Designing a minibinder against the ribonuclease VapC

The target is VapC from Hyphomicrobiales, a ribonuclease of a family known from bacterial toxin–antitoxin systems.

Target sequence: MIDASALLAILLEEPEARNVRGRIASADGPFTSPLAIYETVARLVRLYGMSPQQADAIVRALLKEYGAKIVDVDDTITPHALDALDRYGRGRHPARLNFGDCFAYACARAHDAPLIYKGDDFAKTDLA

The binder is a helical protein of 64 residues, starting from this sequence: MNEKEVRRLIRLIEFLLRVLEKGIDEELIKAVKFLIKKLKKLDPDLKKVVKKMEKILERIIRRQ

The two are predicted to dock like this:
């Protein structure tokens, strides 16, 4: 599961970009969610002042280059997201997962997939 | 925008031009045009780089 933090690390050439590219390229069936796309798009809109449609095209170009699929977020994901909130949420755990983090965690758990991310957001979770 | 951020924008545009060489996408073309315009406004001394990018994009559009 490719988190928005990983997509942004590549698109913005952050120091972690090489490591993240390697993890995506080595993944068996890489995928992301509509929520990770939305978060990445929103960050590009804020950073560059482009339209959401232009930013969406950029994000989708990156996903296509890695052969990454987009999986639906349906109600089967909800229990995993609520478990993430309960176990790792802000005010509940040092990991301090926000809304987007909880759904990235949930998508990874529901599909029994590793989470591909940048930084420390998930470092204190069982998906580290 | 500092020098590192300008370089990141240049690399992003170059990546997207390589994607467009493999297949045209109208929204991606609009995104690349927007980013080239932004780069030109941020650093007028990059005129050579901007002209090269514009020529590559024009060539890609014309061949499709």
């Amino acid at each position: 599961m490719i988190d928005a933090s990983a997509l942004l690390a590549i698109l913005l050439e952050e120091p972690e970009a090489r490591n993240v590219r390697g993890r995506i390229a080595s993944a068996d069936g890489p995928f992301t969610s509509p929520l990770a796309i939305y978060e990445t798009v929103a960050r590009l809109v804020r950073l560059y002042g482009m339209s959401p449609q232009q930013a969406d095209a950029i994000v989708r170009a990156l996903l296509k280059e890695y052969g990454a699929k987009i999986v639906d977020v349906d109600d089967t994901i909800t229990p995993h997201a609520l478990d993430a909130l309960d176990r790792y949420g802000r005010g509940r755990h040092p990991a301090r997962l926000n809304f987007g983090d909880c759904f990235a965690y949930a998508c990874a758990r529901a599909h029994d997939a590793p989470l591909i991310y940048k930084g420390d957001d998930f470092a204190k979770t069982d998906l580290a | 925008m500092n020098e590192k951020e300008v370089r990141r924008l240049i690399r992003l545009i170059e990546f997207l031009l390589r994607v467009l060489e493999k297949g045209i996408d109208e929204e991606l073309i609009k995104a690349v045009k927007f980013l080239i315009k932004k780069l030109k406004k941020l650093d007028p001394d990059l005129k050579k780089v901007v002209k090269k990018m514009e020529k590559i994009l024009e060539r890609i559009i014309r061949r499709q």

The site is largely helical. It includes a hydrophobic surface formed by the target's L11, L12, Y48, M50, A57, I58, A61 and L62, along with polar residues such as E13, R21, Q53, Q54 and E65. The binder meets it with its first two helices.

All structures and outcomes here come from computation, not experiment. Each round applies changes to the baseline, the best design so far, and is compared with it. Changes always name binder residues.

Round 1 makes R8I/V19L/F34Y/L35Y. On the target, R8 hydrogen-bonds to the backbone of L12, V19 touches A61 and E65, and F34 and L35 lie against Y48 and M50, with F34 also reaching G49. Predicted binding is sharply reduced. No reliable bound arrangement emerges, so new contacts cannot be read. Losing the hydrogen bond or crowding the interface with larger side chains could each be responsible.

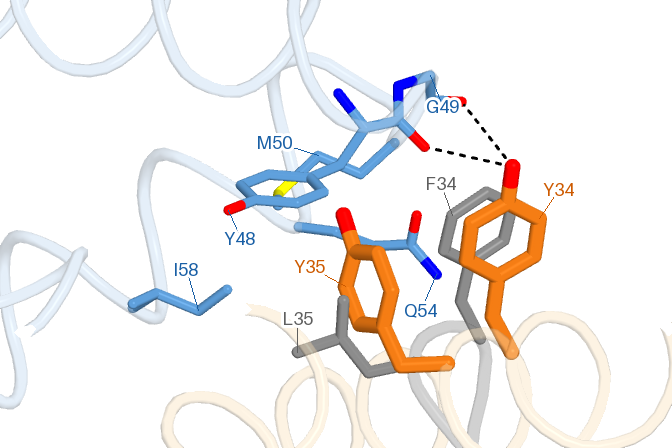
F34Y and L35Y near the target's Y48, G49 and M50, with old side chains in gray, new ones in orange and target residues in blue. Here and below, any dashes link polar atoms that lie close in one sampled model; the discussion ignores those that don't recur across predictions.

In round 2, L16F/V19K/L28M alters three aliphatic residues: L16 touches the target's I58, V19 its A61 and E65, and L28 its A57, I58 and A61. The variant falls far behind in the prediction. Its position on the target is uncertain, though added bulk and a new charge may be hard to accommodate along this helix.

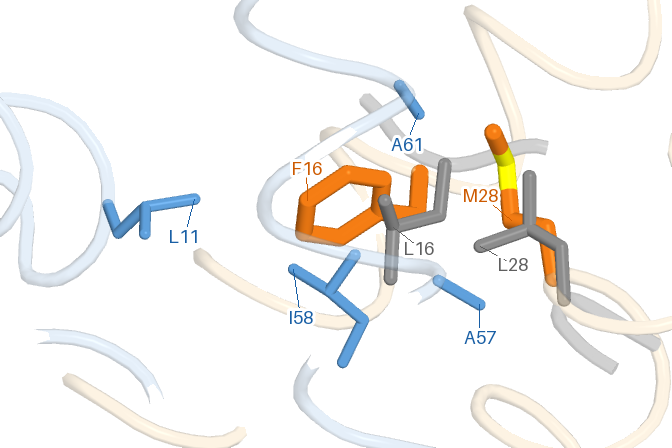
L28M and L16F beside the target's A57, I58 and A61.

Round 3 tests K30S alone, replacing a lysine that only grazes the target's Q54. Computed binding goes up, and the variant becomes the baseline. S30 forms two kinds of hydrogen bond with Q54, one involving backbone, and the binder's E27 gains contact with the target's Q53 and A57. A short hydroxyl side chain probably suits the nearby glutamine amide better than a long, mobile lysine does.

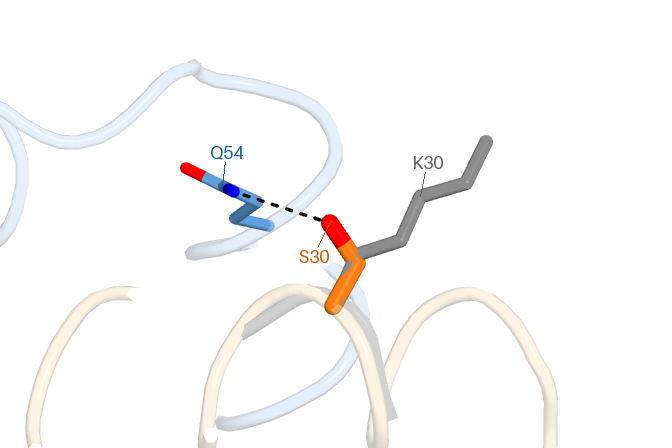
K30S next to the target's Q54.

M1Y/R8H/A31L follows in round 4. M1 rests on the target's Y48, R8 bonds to the backbone of its L12, and A31 sits against its Q54 and I58. The design underperforms badly in silico, with no dependable model of the complex. An alanine already touching two residues may leave no room for leucine, but the other changes are also suspects.

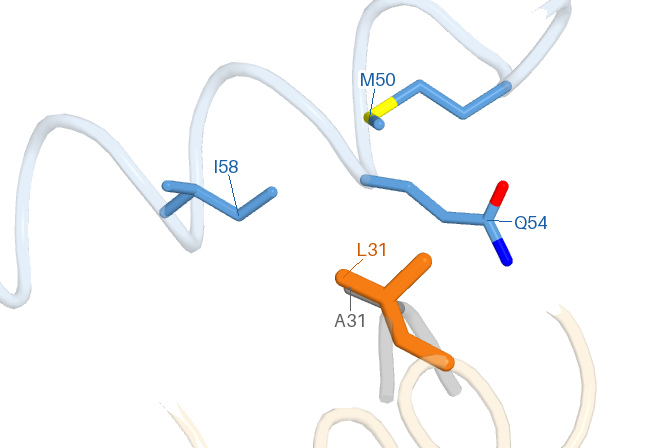
A31L among the target's M50, Q54 and I58.

Round 5 makes K38L, where the lysine lies against the target's Y48. Predicted binding is essentially unchanged, and the baseline stands. Leucine touches the same tyrosine, while the binder's E27 loses its contacts with Q53 and A57. The positive charge at position 38 appears dispensable, perhaps because the contact relies on the hydrocarbon part of the side chain.

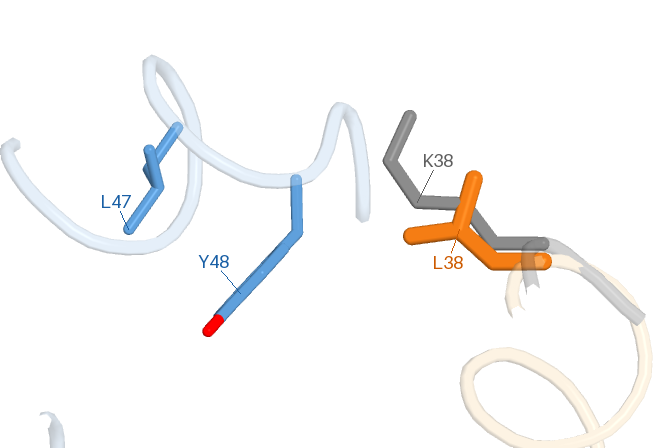
K38L beside the target's L47 and Y48.

Round 6 combines R8Q/S30D/F34V. R8 and S30 supply hydrogen bonds to the target's L12 and Q54, respectively, and F34 spans its Y48, G49, M50 and Q54. The set is predicted to weaken binding. Q8 keeps the backbone bond, but D30 touches Q54 without bonding, and V34 reaches only M50. The likely costs therefore lie at positions 30 and 34, where valine cannot cover the area of an aromatic ring.

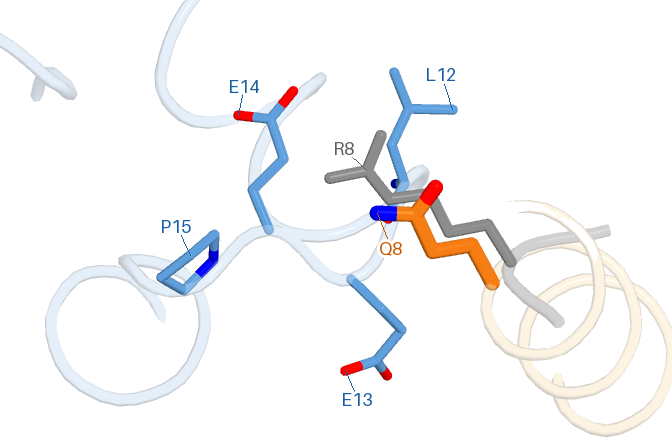
R8Q near the target's L12, E13 and E14.

Round 7 introduces M1S/R11F/K38Y. M1 and K38 both touch the target's Y48, and R11 touches its E13. This variant outperforms the baseline in silico and replaces it. F11 reaches both E13 and R21 of the target and Y38 lies against Y48, while S1 makes no lasting contact and the binder's L12 eases away from Y48. The two new rings may offer broader, more rigid surfaces than the charged chains did, although no change is isolated.

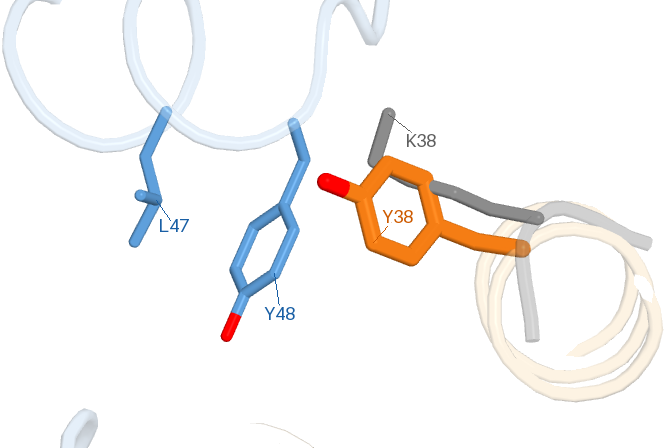
K38Y beside the target's L47 and Y48.

In round 8 the changes are F11L/L16I/E27P/L28I. On the target side, F11 contacts E13 and R21, L16 contacts I58, E27 contacts Q53, and L28 covers A57, I58 and A61. Computed binding drops steeply. The leucine at 11 loses R21, I16 keeps I58, P27 merely brushes A57, and I28 retains only A57. Thinner coverage of the target is a plausible cause, and proline may also disturb the binder's second helix.

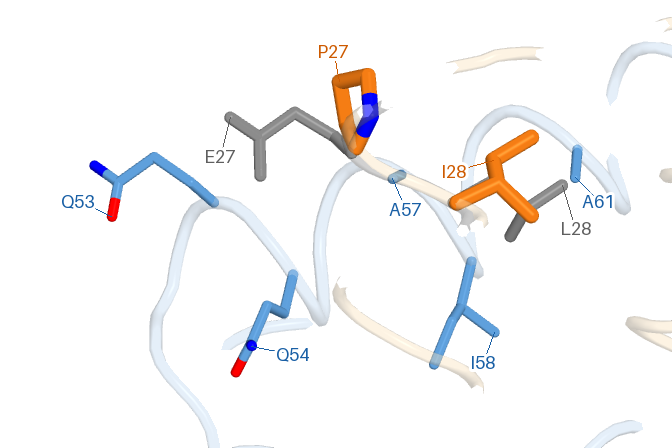
L28I and E27P facing the target's Q53, Q54, A57, I58 and A61.

Round 9 tries L12F/E27L/Y38D. The binder's L12 lightly touches the target's L11, Y48 and I58, while E27 meets Q53 and Y38 meets Y48. The result is far behind in the prediction, and the binder finds no convincing placement. Phenylalanine may overfill the space at position 12, and aspartate offers little nonpolar surface to Y48, but neither idea can be checked against contacts.

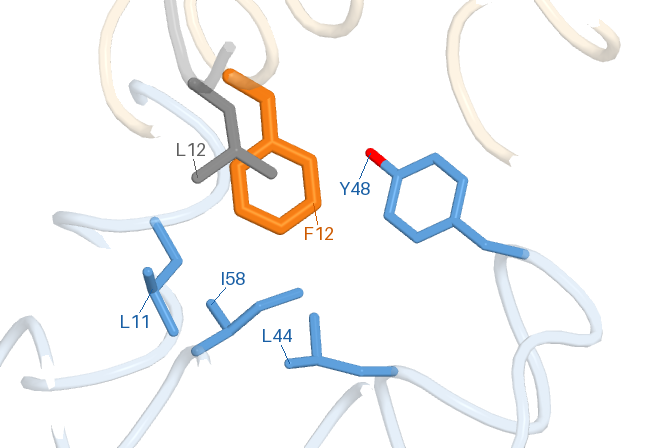
L12F among the target's L11, L44, Y48 and I58.

Round 10 applies R8N/L9F/F11R. R8 bonds to the target's L12 and touches E13, L9 leans on Y48, and F11 meets E13 and R21. Predicted binding is reduced. N8 touches E13 but loses the hydrogen bond, and the restored R11 hardly reaches E13. F9 keeps Y48, yet the binder's L35 loses Y48 and M50. Asparagine seems too short for the backbone bond that arginine and glutamine can make, one of several possible costs.

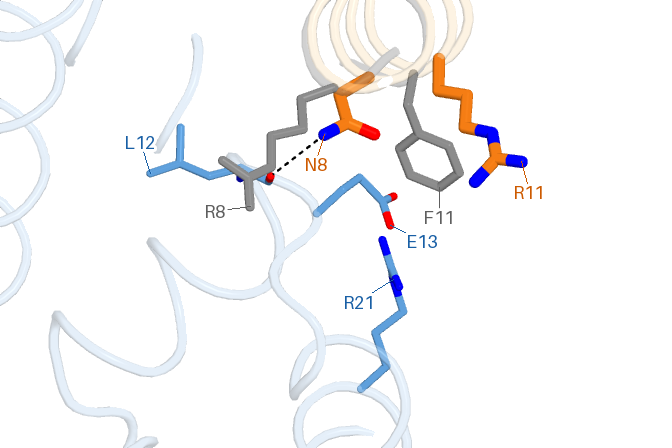
R8N and F11R near the target's L12, E13 and R21.

L12P/V19A/Y38N makes up round 11. The binder's L12 skims the target's L11, Y48 and I58, V19 touches A61 and E65, and Y38 rests on Y48. The variant underperforms in silico. P12 and A19 make only faint contacts, N38 hydrogen-bonds to the backbone of Y48, and the binder's L28 loses I58. Despite some contacts gained elsewhere, a proline inside the first helix and the loss of the ring at 38 are plausible liabilities.

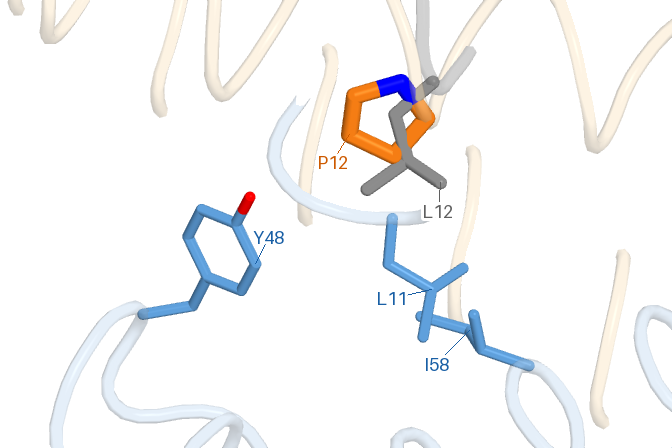
L12P near the target's L11, Y48 and I58.

Round 12 makes R8L/F11Y/L16V, affecting the R8 bond to the target's L12, the F11 contacts with E13 and R21, and the L16 contact with I58. Computed binding goes down. L8 and Y11 each touch only E13, and V16 keeps I58. The binder's L12 and F15 gain hydrophobic contacts, but these apparently do not compensate. Leucine has no side-chain donor, so the missing hydrogen bond at position 8 may matter.

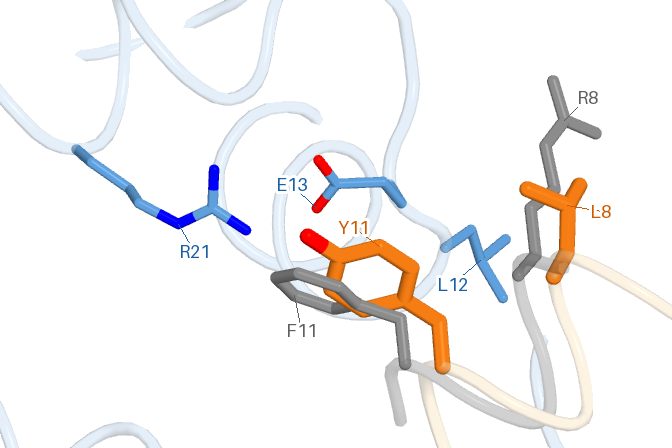
F11Y and R8L near the target's L12, E13 and R21.

Round 13 tests E54R, on the binder's third helix, where the glutamate has no sustained contact with the target. The prediction stays about level, and the change is not kept. Arginine makes no lasting contact either, which probably explains why reversing the charge matters so little.

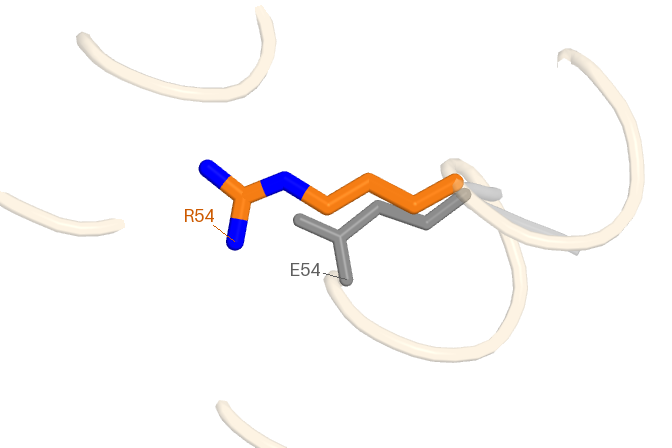
E54R, with no target residue close enough to be drawn.

Round 14 brings F11H/V19M/L35I. F11 contacts the target's E13 and R21, V19 its A61 and E65, and L35 its Y48 and M50. Predicted binding is about the same, so the baseline remains. H11 keeps only E13, I35 just grazes M50 and I58, and the binder's L28 loses I58. Meanwhile M19 adds the target's K64, and F15 gains A61. Gains and losses may cancel, or these particular contacts may count for little.

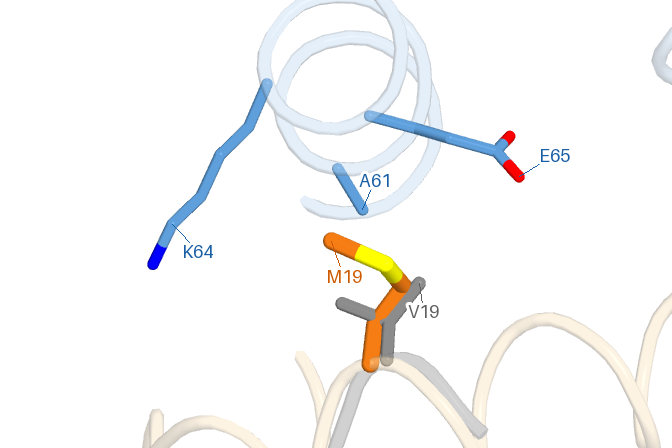
V19M beside the target's A61, K64 and E65.

In round 15, L28G/L35I/Y38R replaces the residue covering the target's A57, I58 and A61, the one on Y48 and M50, and the ring on Y48. The design comes out behind in the prediction. G28 scarcely meets A57, I35 again makes faint contacts, R38 keeps Y48, and the binder's K22 loses its salt bridge with E65. Since L35I also appeared in a neutral round, glycine is a likelier culprit: it removes a hydrophobic side chain and tends to destabilize helices.

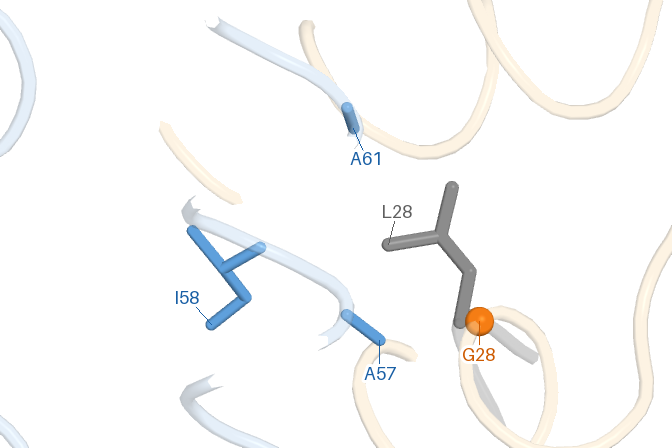
L28G facing the target's A57, I58 and A61.

Round 16 makes E27I alone, at a glutamate touching the target's Q53. Computed binding hardly moves, and the change is set aside. Isoleucine contacts A57 instead, and the binder's F34 loses Q54. Position 27 appears to accept either a charged or a nonpolar side chain.

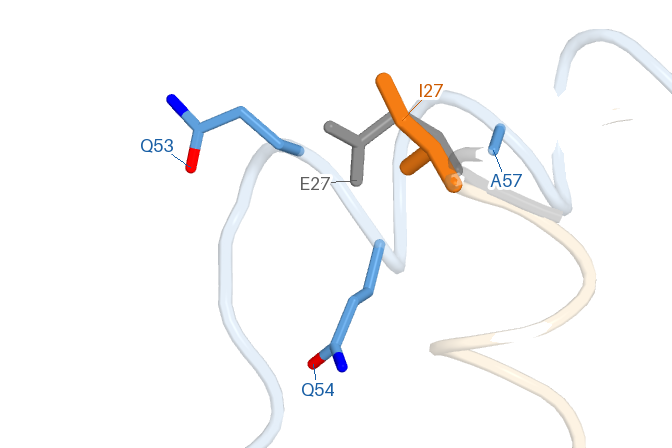
E27I near the target's Q53, Q54 and A57.

Round 17 combines L9V/L16S/E27N/E54R. L9 touches the target's Y48, L16 its I58 and E27 its Q53, while the binder's E54 has no stable partner. The set is predicted to strengthen binding and becomes the baseline. V9 keeps Y48, S16 and N27 make only light contacts, and R54 makes no steady ones. The binder's F11 and L12 gain the target's L11, and that L12 also regains Y48. Lost are the contacts of F15 and K22 with E65 and of L35 with Y48. Smaller side chains may let the first helix settle differently, though similar gains appeared in round 15, so contacts alone do not explain the result. E54R, neutral by itself, is unlikely to be the main cause.

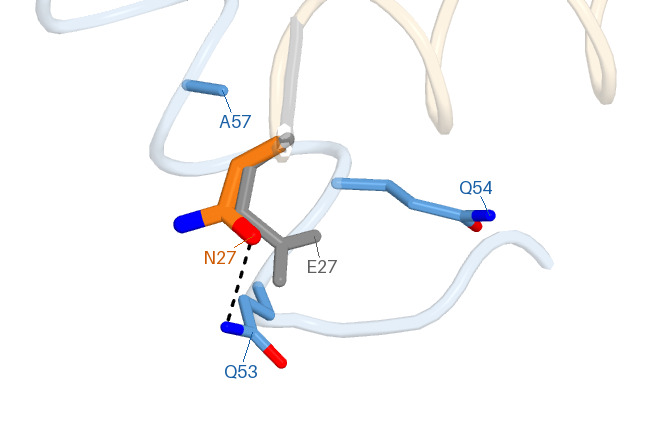
E27N near the target's Q53, Q54 and A57.

Round 18 applies E5A/V19A/K52R. E5 brushes the target's Y48, V19 touches its A61, and K52 has no regular contact. Predicted binding is improved, and all three changes are kept. Neither A5 nor R52 holds a contact, A19 only grazes A61, and the binder's F15 gains I58. Trimming position 19 might help F15 settle, but V19A was also in the set that fell behind in round 11, so any benefit is uncertain and may depend on context.

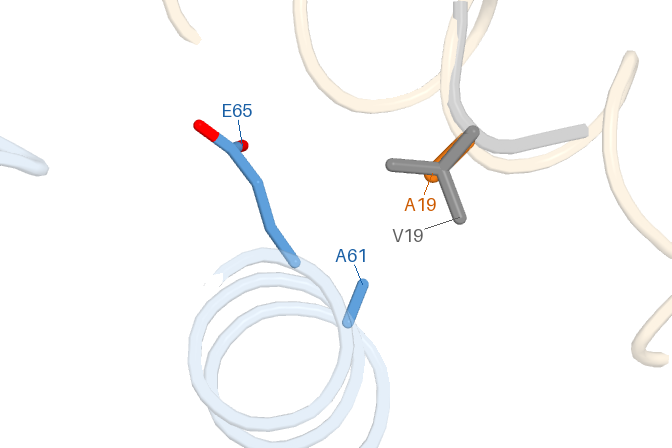
V19A beside the target's A61 and E65.

The best design overall is that of round 18, carrying M1S/E5A/L9V/R11F/L16S/V19A/E27N/K30S/K38Y/K52R/E54R. It far outperforms the starting design in silico, and its interface is predicted with confidence.

Final sequence: SNEKAVRRVIFLIEFSLRALEKGIDENLISAVKFLIKYLKKLDPDLKKVVKRMRKILERIIRRQ

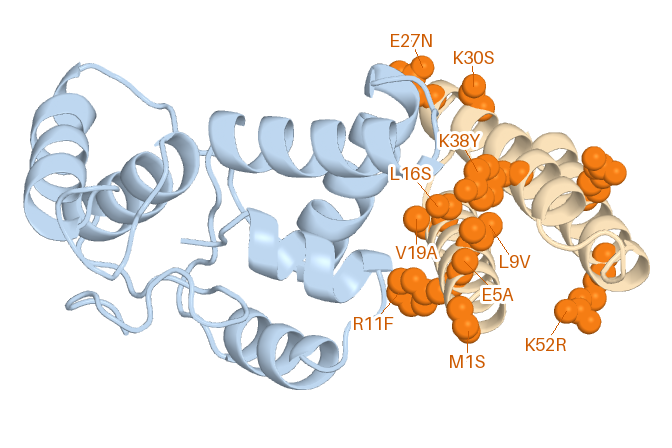
The whole final complex, with the target in pale blue, the binder in pale orange and side chains that differ from the start as orange spheres.

Against this target, the predictions favor a mostly hydrophobic interface with two hydrogen-bonding sites. The binder's V9, L12, F34 and Y38 gather around the target's Y48, with F34 and L35 covering M50. The binder's F15, L28 and A31 share the target's I58 and its neighbors, and F11 lies against its L11 and E13. This suggests aromatic rings at 11, 15, 34 and 38, leucine at 12 and 28, an aliphatic residue at 9 and 35, and a small one at 31.

Of the polar contacts, serine at 30, bonding to the target's Q54, has the clearest support, because it improves the prediction on its own. Position 8 appears to want a long donor such as arginine for the backbone of the target's L12. Small residues suffice at 16 and 19, position 27 is fairly tolerant, and salt bridges to the target's E13 and E65 are not needed in the final model.

The predictions disfavor sets that put proline or glycine into the contact helices, shrink position 28, replace F34, enlarge positions 12, 16 or 31, or place a short polar residue at 38. These warnings come from combined changes, so each is an inference about the individual position.